# Side-chain swaps in a minibinder against DNA polymerase III subunit chi

The target is DNA polymerase III subunit chi from Roseateles.

Target sequence: MTEVTFYTGVPERLLYLCRLLRKAQRGGARVGVCGPEALLQRLDAKLWDFETAEFVPHGRVGGEGVDARFTPILLAETAQDLPHREMLLNVGPEMPAGFEEFQRVLEVVSQDPAQMQAGRRRYKQYEALGFAVKHHKVAA

Starting binder sequence: MSVSEKAIKEARKLLFSFYAELQKKGTLKDTEKFINIFKELVDKGRGDKELEKLLKKFLKFIKSR

This is the structural model for those sequences.
Amino acid sequence: MTEVTFYTGVPERLLYLCRLLRKAQRGGARVGVCGPEALLQRLDAKLWDFETAEFVPHGRVGGEGVDARFTPILLAETAQDLPHREMLLNVGPEMPAGFEEFQRVLEVVSQDPAQMQAGRRRYKQYEALGFAVKHHKVAA
Amino acid sequence: MSVSEKAIKEARKLLFSFYAELQKKGTLKDTEKFINIFKELVDKGRGDKELEKLLKKFLKFIKSR
């Protein structure tokens, strides 16, 4: 049954997302990222340059030159378009349709009040559907 | 799209292709070819700092293997 993990209190959400993806990829995980196009564009760009010394292999599903079989981090607006079923990183404000097809769902909530409110809504949605939800406070 | 922006996109695709090839074959046999193509892209981009940064990432990735 899908496990859901919330990382809350994150001071720099975009940077934390990059670090989380790098950590998951270093651990051998294959990760799909879903959410709004604007945020995916920012995340894609940030993954190229958030570390001066490291290459974090990633790409957009259907992107030019992107081979999904050999790309550990894939980005798409819709979770159902992601071929990796190990981990889903949701960067959108709503609970992603099709999340139950993934082994794990990761949620990252910043200190921004609007994101906190949307995150609480998603947390309750997962609980109401009967999924186990883990909670990790990042900045304490 | 400027010459530098086009070259950056090509360099990123090349780095990605190299990573995929390495994962598929598990070997660095064609590494010198990739380095030479990458250096041509850096020259095409007239030494753009983003291209130089990508070349450094590529070379470090090779050394870590």
């Amino acid at each position: 049954m899908t496990e859901v993990t919330f990382y809350t209190g994150v001071p720099e959400r975009l940077l934390y997302l990059c670090r989380l993806l790098r950590k998951a990829q270093r651990g051998g995980a294959r990760v799909g990222v879903c959410g709004p196009e604007a945020l995916l564009q920012r995340l894609d760009a940030k993954l190229w340059d958030f570390e001066t010394a490291e290459f974090v292999p990633h790409g957009r599903v259907g992107g030019e030159g992107v081979d999904a079989r050999f790309t550990p981090i894939l980005l798409a607006e819709t979770a159902q378009d992601l071929p990796h079923r190990e981990m889903l990183l949701n960067v959108g404000p709503e609970m992603p349709a099709g999340f139950e097809e993934f082994q794990r769902v990761l949620e990252v909530v910043s200190q921004d009040p609007a994101q906190m409110q949307a995150g609480r809504r998603r947390y309750k949605q997962y609980e109401a559907l009967g999924f186990a939800v883990k909670h990790h406070k990042v900045a304490a | 799209m400027s010459v530098s922006e086009k070259a950056i996109k090509e360099a990123r695709k090349l780095l990605f292709s190299f990573y995929a090839e390495l994962q598929k074959k598990g070997t660095l046999k064609d590494t010198e070819k990739f380095i030479n193509i990458f250096k041509e892209l850096v020259d095409k981009g007239r030494g753009d700092k983003e291209l130089e940064k990508l070349l450094k990432k590529f070379l470090k990735f090779i050394k870590s293997r």

Nothing here is measured experimentally; all structures and effects on binding are computational predictions.

## Step 1

The starting binder is the parent sequence until a variant outranks it. The first swaps are arginine 12 to lysine, where the first helix meets target Trp48, and lysine 60 to serine, where the third meets target Ala53. The pair is predicted to be harmful. No reliable binding pose emerges, and either shortened side chain could be responsible.

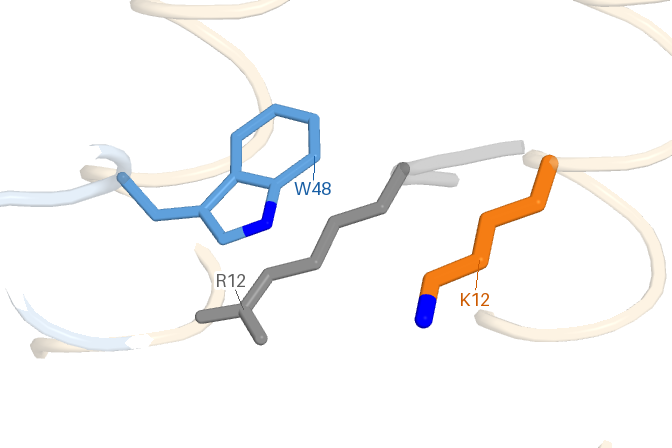
Arginine 12 to lysine near target Trp48, overlaid on the parent pose, with the old side chain gray, the new one orange and target residues blue. Dashes in these pictures mark polar contacts in a single prediction; the discussion ignores those that don't recur across predictions.

## Step 2

Arginine 12 to histidine alone alters the contact with target Trp48. The variant is inferior by the score, and its placement is uncertain. Histidine may lack the reach and positive charge that suit arginine to an aromatic neighbor.

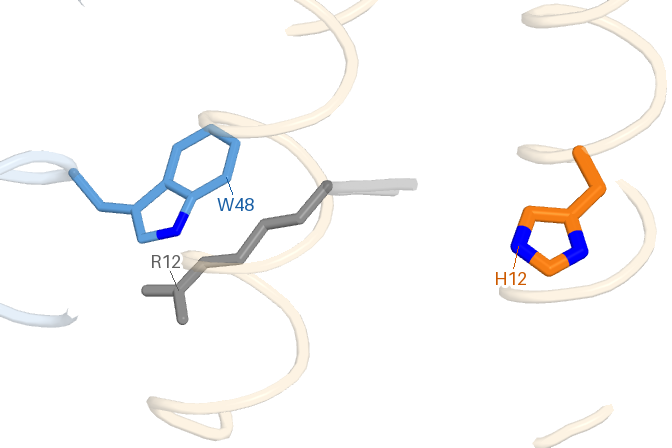
Arginine 12 to histidine near target Trp48, overlaid on the parent pose.

## Step 3

Glutamine 23 to isoleucine, against target Phe70, accompanies phenylalanine 61 to leucine, which grazes target Phe55. The result is a predicted loss. Without a dependable pose, the cost of a branched residue in the first helix cannot be separated from that of losing a ring in the third.

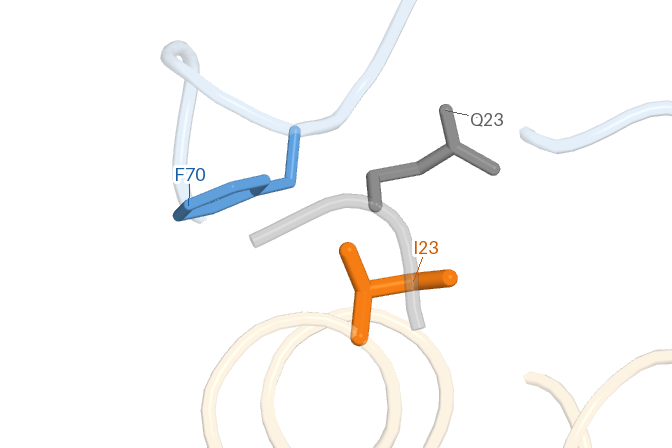
Glutamine 23 to isoleucine beside target Phe70.

## Step 4

Alanine 20 to valine enlarges a first-helix residue that only brushes target Phe70. This swap is expected to hurt, and the complex is poorly defined. Valine may crowd the site, and it favors helices less than alanine does.

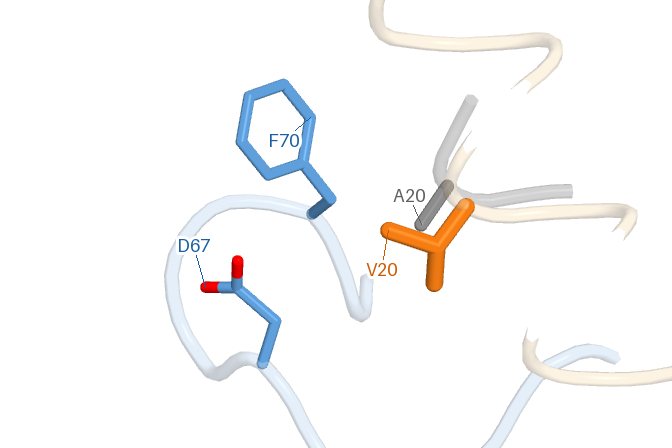
Alanine 20 to valine near target Asp67 and Phe70.

## Step 5

Arginine 12 to tyrosine replaces the side chain lying against target Trp48. The swap is predicted to be harmful, leaving no trustworthy pose. Together with step 2, this suggests that a ring is a poor substitute for flexible, charged arginine here.

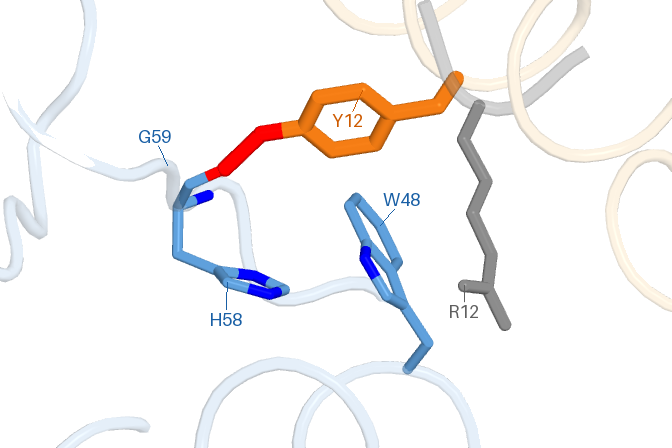
Arginine 12 to tyrosine with target Trp48, His58 and Gly59.

## Step 6

Lysine 13 to leucine changes the salt-bridge partner of target Glu64. In the third helix, the swaps are glutamate 50 to asparagine, near the like charge of target Asp49; lysine 57 to alanine, at hydrogen bonds to the target backbone at Trp48 and Glu51; and lysine 60 to glutamine, against target Ala53. The set is predicted to be harmless, ranking about level with the parent sequence, which is retained.

Binder Leu13 still touches target Glu64, while binder Lys9 takes over the salt bridge. The other three new residues make no steady target contact, and binder Leu15 and Leu54 leave target Trp48. Relief of charge repulsion may offset these losses.

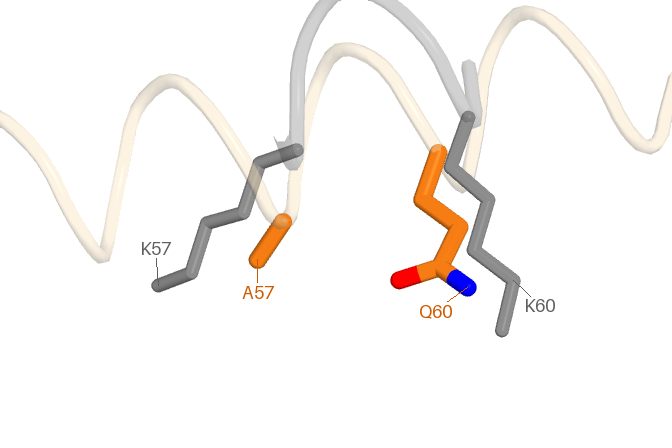
Lysine 57 to alanine and lysine 60 to glutamine, with the old binder overlaid on the new pose and no target residue close enough to draw.

## Step 7

Phenylalanine 16 to tryptophan, against target His58, is combined with alanine 20 to valine and lysine 24 to arginine, both by target Phe70. Lysine 57 to aspartate replaces the hydrogen-bond donor to the target backbone. The combination is a predicted loss with an unresolved pose. Binder Val20 is already unfavorable alone, so little can be inferred about the others.

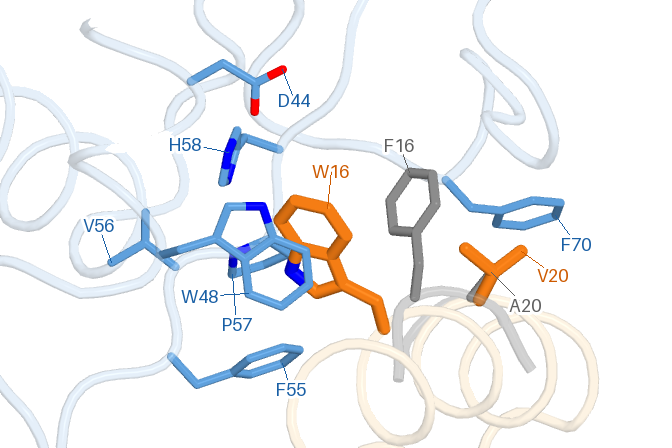
Phenylalanine 16 to tryptophan and alanine 20 to valine, with target residues including Trp48, His58 and Phe70.

## Step 8

The swaps are lysine 13 to arginine, at target Glu64; tyrosine 19 to arginine, against target Phe55, Pro57 and Pro72; lysine 57 to phenylalanine, at the target backbone; and lysine 60 to isoleucine, by target Ala53. By the score, the variant is inferior. It has no convincing pose. Putting a charge into the nonpolar site of binder Tyr19 is one plausible, unisolated cause.

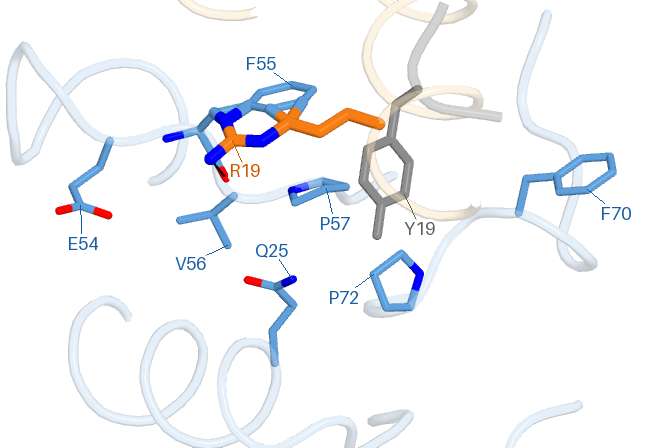
Tyrosine 19 to arginine among target residues including Phe55, Pro57 and Pro72.

## Step 9

Lysine 13 to leucine, at the salt bridge with target Glu64, is paired with leucine 15 to methionine, against target Trp48 and Phe55. The pair is predicted to be helpful and enters the parent sequence.

Both positions keep their neighbors. Binder Lys9 again takes up the bridge to target Glu64, and binder Glu50 no longer sits close to target Asp49. Flexible methionine may fit the two rings better, although its contribution is not isolated.

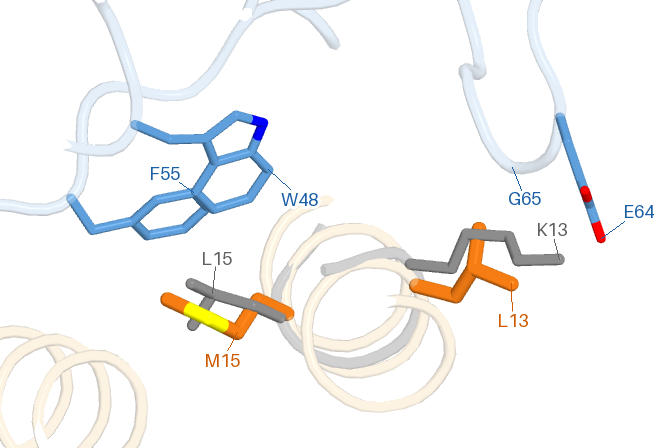
Leucine 15 to methionine and lysine 13 to leucine, with target Trp48, Phe55, Glu64 and Gly65.

## Step 10

Arginine 12 to tyrosine and methionine 15 to tryptophan both alter contacts with target Trp48, the latter also with target Phe55. They come with leucine 13 to glutamine, at target Glu64, and alanine 20 to phenylalanine, near target Phe70. A large predicted loss follows, and the binder cannot be placed reliably. Three added rings may overfill this face, and binder Tyr12 is unfavorable even alone.

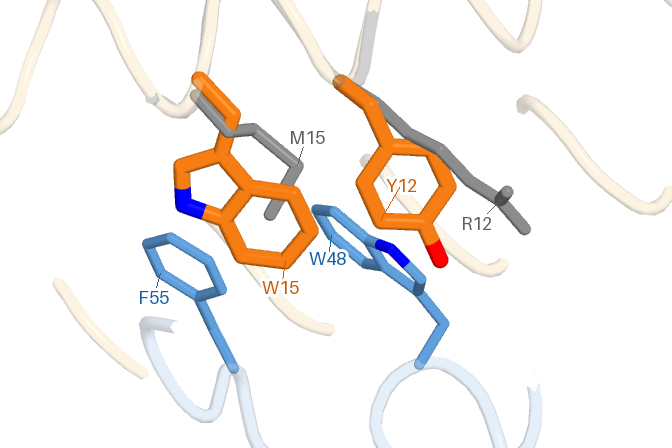
Arginine 12 to tyrosine and methionine 15 to tryptophan near target Trp48 and Phe55, overlaid on the parent pose.

## Step 11

Arginine 12 to lysine and phenylalanine 16 to leucine change two residues that contact target Trp48 in the current parent sequence. Together they are expected to hurt.

The pose shifts. Binder Lys12 touches target Trp48 and Phe55 and hydrogen-bonds to the target backbone at Trp48, Glu51, Thr52 and Glu54, while binder Leu16 meets target Trp48 and Pro57. However, binder Lys9 and Leu13 lose target Glu64, binder Met15 loses target Trp48, and binder Lys39 approaches the like charge of target Arg26. The new bonds apparently do not repay these costs.

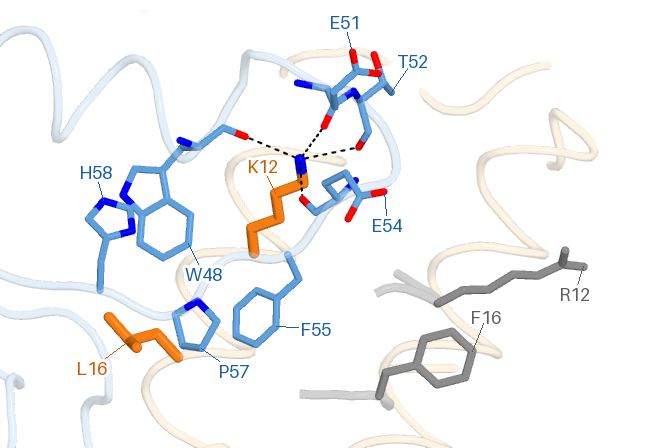
Arginine 12 to lysine and phenylalanine 16 to leucine near target Trp48, Glu51, Phe55 and Pro57, with the old binder overlaid on the new pose.

## Step 12

Methionine 15 to glutamine and phenylalanine 16 to lysine, both on target Trp48, join glutamine 23 to asparagine, on target Phe70, and lysine 60 to glutamate, on target Ala53. The variant is far inferior by the score and lacks a credible pose. Polar groups probably cover the target's aromatic patch poorly, though no single swap can be blamed.

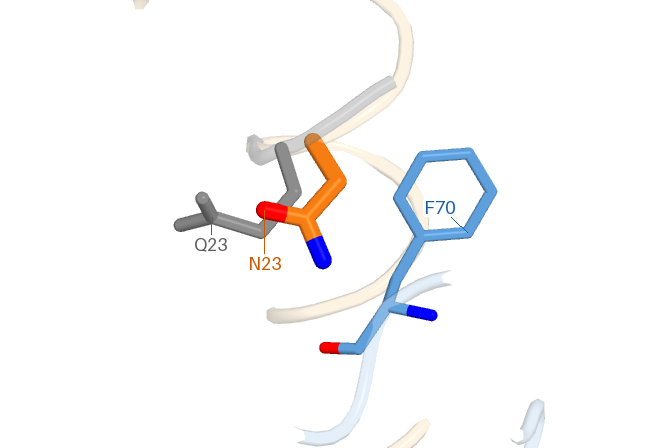
Glutamine 23 to asparagine near target Phe70, overlaid on the parent pose.

## Step 13

The swaps are arginine 12 to valine, at target Trp48; tyrosine 19 to leucine, at target Phe55, Pro57 and Pro72; glutamine 23 to valine, at target Phe70; and lysine 60 to leucine, at target Ala53. They are predicted to be very harmful, and the pose is indeterminate. All four replacements are nonpolar but shorter, suggesting that hydrophobicity cannot stand in for reach.

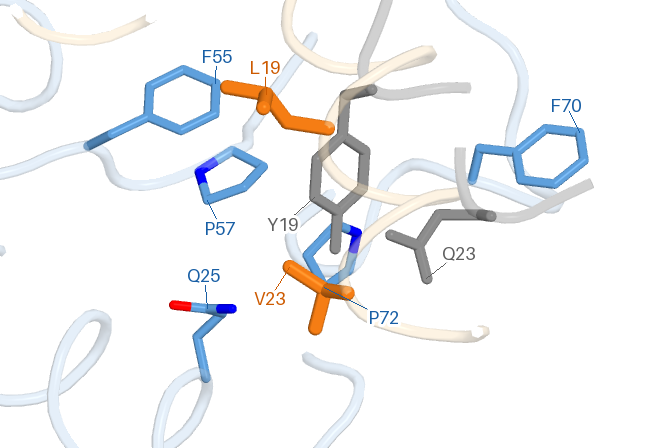
Tyrosine 19 to leucine and glutamine 23 to valine, with target Gln25, Phe55, Pro57, Phe70 and Pro72.

## Step 14

Methionine 15 to glutamine, phenylalanine 16 to leucine and leucine 54 to valine alter three contacts with target Trp48, while lysine 60 to phenylalanine alters one with target Ala53. The outcome is a predicted loss.

Binder Gln15 keeps only target Phe55, binder Leu16 meets target Pro57, and binder Val54 has no steady partner. Binder Phe60 stays on target Ala53. Binder Arg12 gains a salt bridge with target Asp49, but binder Lys57 loses a backbone hydrogen bond to target Thr52. Uncovering target Trp48 is the likely cost.

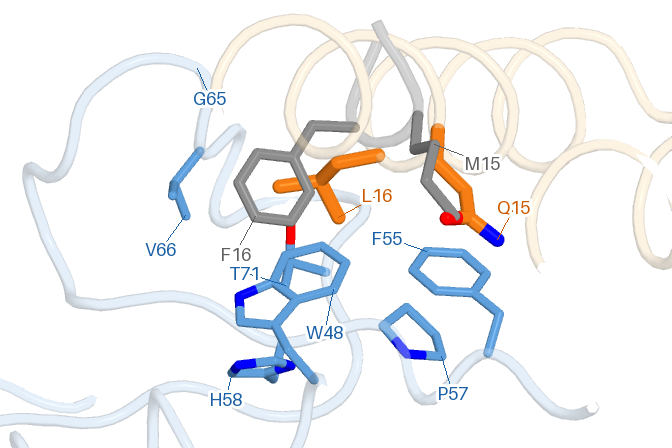
Phenylalanine 16 to leucine and methionine 15 to glutamine, with target residues including Trp48, Phe55 and Pro57.

## Step 15

Lysine 24 to glutamate reverses the charge of a residue resting on target Phe70. The swap is expected to help and is carried forward. Binder Glu24 keeps the same contact, so the contacts do not explain the gain. A negative charge may suit nearby target Arg69, but no salt bridge appears in this model.

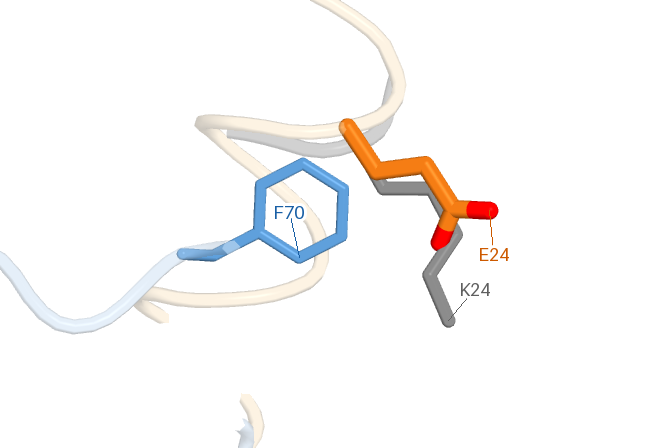
Lysine 24 to glutamate beside target Phe70.

## Step 16

Phenylalanine 16 to methionine changes a residue now touching target Trp48, His58, Gly65 and Val66. With it come alanine 20 to serine and glutamine 23 to methionine, both on target Phe70, and lysine 56 to phenylalanine, at a third-helix position without steady target contact. The variant is far superior by the score and becomes the parent sequence.

Binder Met16 lies against target Trp48, Phe55 and Pro57, binder Ser20 grazes target Asp67 and Phe70, and binder Met23 holds target Phe70. Binder Phe56 reaches target Ala53, and binder Glu24 now forms a salt bridge with target Arg69. Better nonpolar fit and the charge pair plausibly contribute, but the credit belongs to the set.

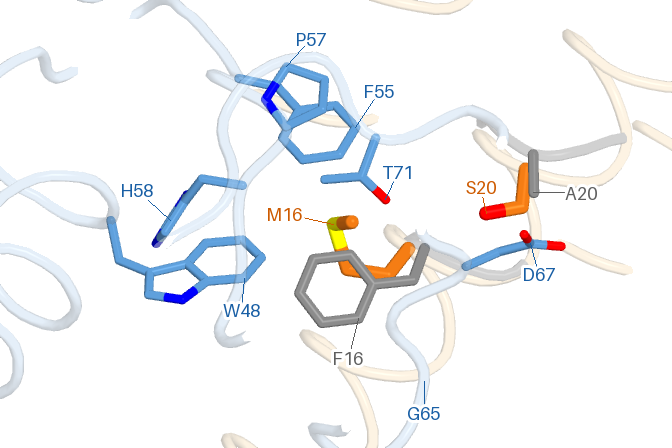
Phenylalanine 16 to methionine and alanine 20 to serine, with target residues including Trp48, Phe55, Pro57 and Asp67.

## Step 17

Methionine 16 to leucine, against target Trp48, Phe55 and Pro57, is paired with phenylalanine 38 to valine, a second-helix position with no steady target contact. The pair is predicted to be harmful.

Binder Leu16 touches target Trp48 and Gly65, and binder Val38 makes no lasting target contact. The bridge to target Arg69 disappears, and binder Phe56 and Lys57 leave target Ala53. These scattered losses could reflect looser packing within the binder once Phe38 is gone.

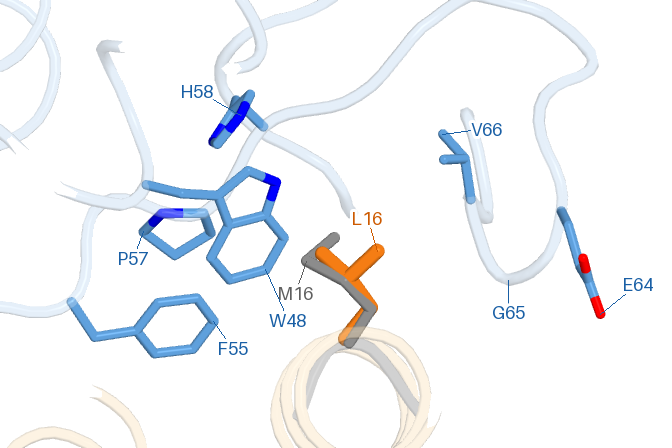
Methionine 16 to leucine, with target residues including Trp48, Phe55, Pro57 and Gly65.

## Step 18

Leucine 13 to lysine, at target Glu64, accompanies methionine 16 to leucine, at target Trp48, Phe55 and Pro57. Serine 17 to leucine and threonine 31 to alanine change first- and second-helix positions without steady target contacts. The set yields a predicted gain and is kept.

Binder Lys13 touches target Glu64 without restoring its salt bridge. Binder Leu16 meets target Trp48, Phe55 and Gly65, binder Leu17 adds contact with target Gly65, and binder Ala31 has no steady partner. Binder Ser20 settles against target Phe70, while binder Lys57 leaves target Ala53. Wider coverage around target Gly65 may contribute. Since binder Leu16 also occurs in three inferior variants, its value seems to depend on the accompanying swaps.

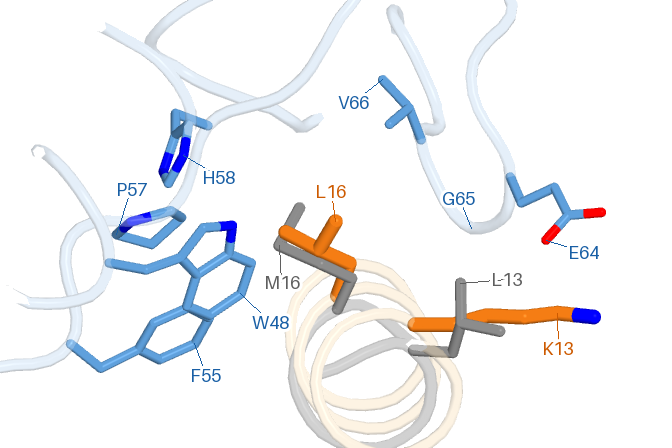
Methionine 16 to leucine and leucine 13 to lysine, with target residues including Trp48, Phe55, Glu64 and Gly65.

## The resulting design and the target's preferences

The step 18 variant is the best overall, far superior to the starting binder by the score and with a confidently predicted interface.

Final binder sequence: MSVSEKAIKEARKLMLLFYSELMEKGTLKDAEKFINIFKELVDKGRGDKELEKLLFKFLKFIKSR

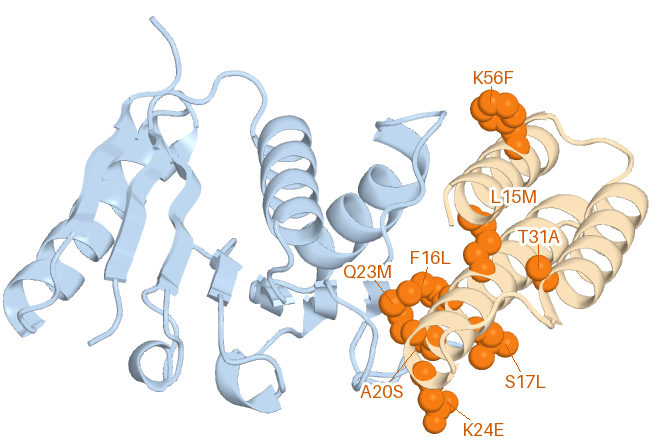
The final complex, with the target pale blue, the binder pale orange and side chains that differ from the start as orange spheres.

The predictions favor nonpolar coverage of target Trp48 and Phe55, supplied by binder Met15, Leu16, Leu54 and Phe61, with arginine retained at binder position 12. Binder Tyr19 spans target Phe55, Pro57 and Pro72, and both variants that replace it fare worse, though with other swaps present. Near target Phe70, the favored combination is a small residue at binder position 20, methionine at 23 and glutamate at 24, which can pair with target Arg69.

At the edges, the best model has binder Lys9 pairing with target Glu64, binder Leu17 against target Gly65, and binder Phe56 and Lys60 against target Ala53. Binder Lys57 donates hydrogen bonds to the target backbone, although step 6 suggests their loss can be offset.

The predictions most clearly disfavor histidine or tyrosine at binder position 12 and valine at 20. Combined swaps also argue against polar residues at binder positions 15 and 16, several added rings along the first helix, and shortening the side chains that reach the target's aromatic residues all at once.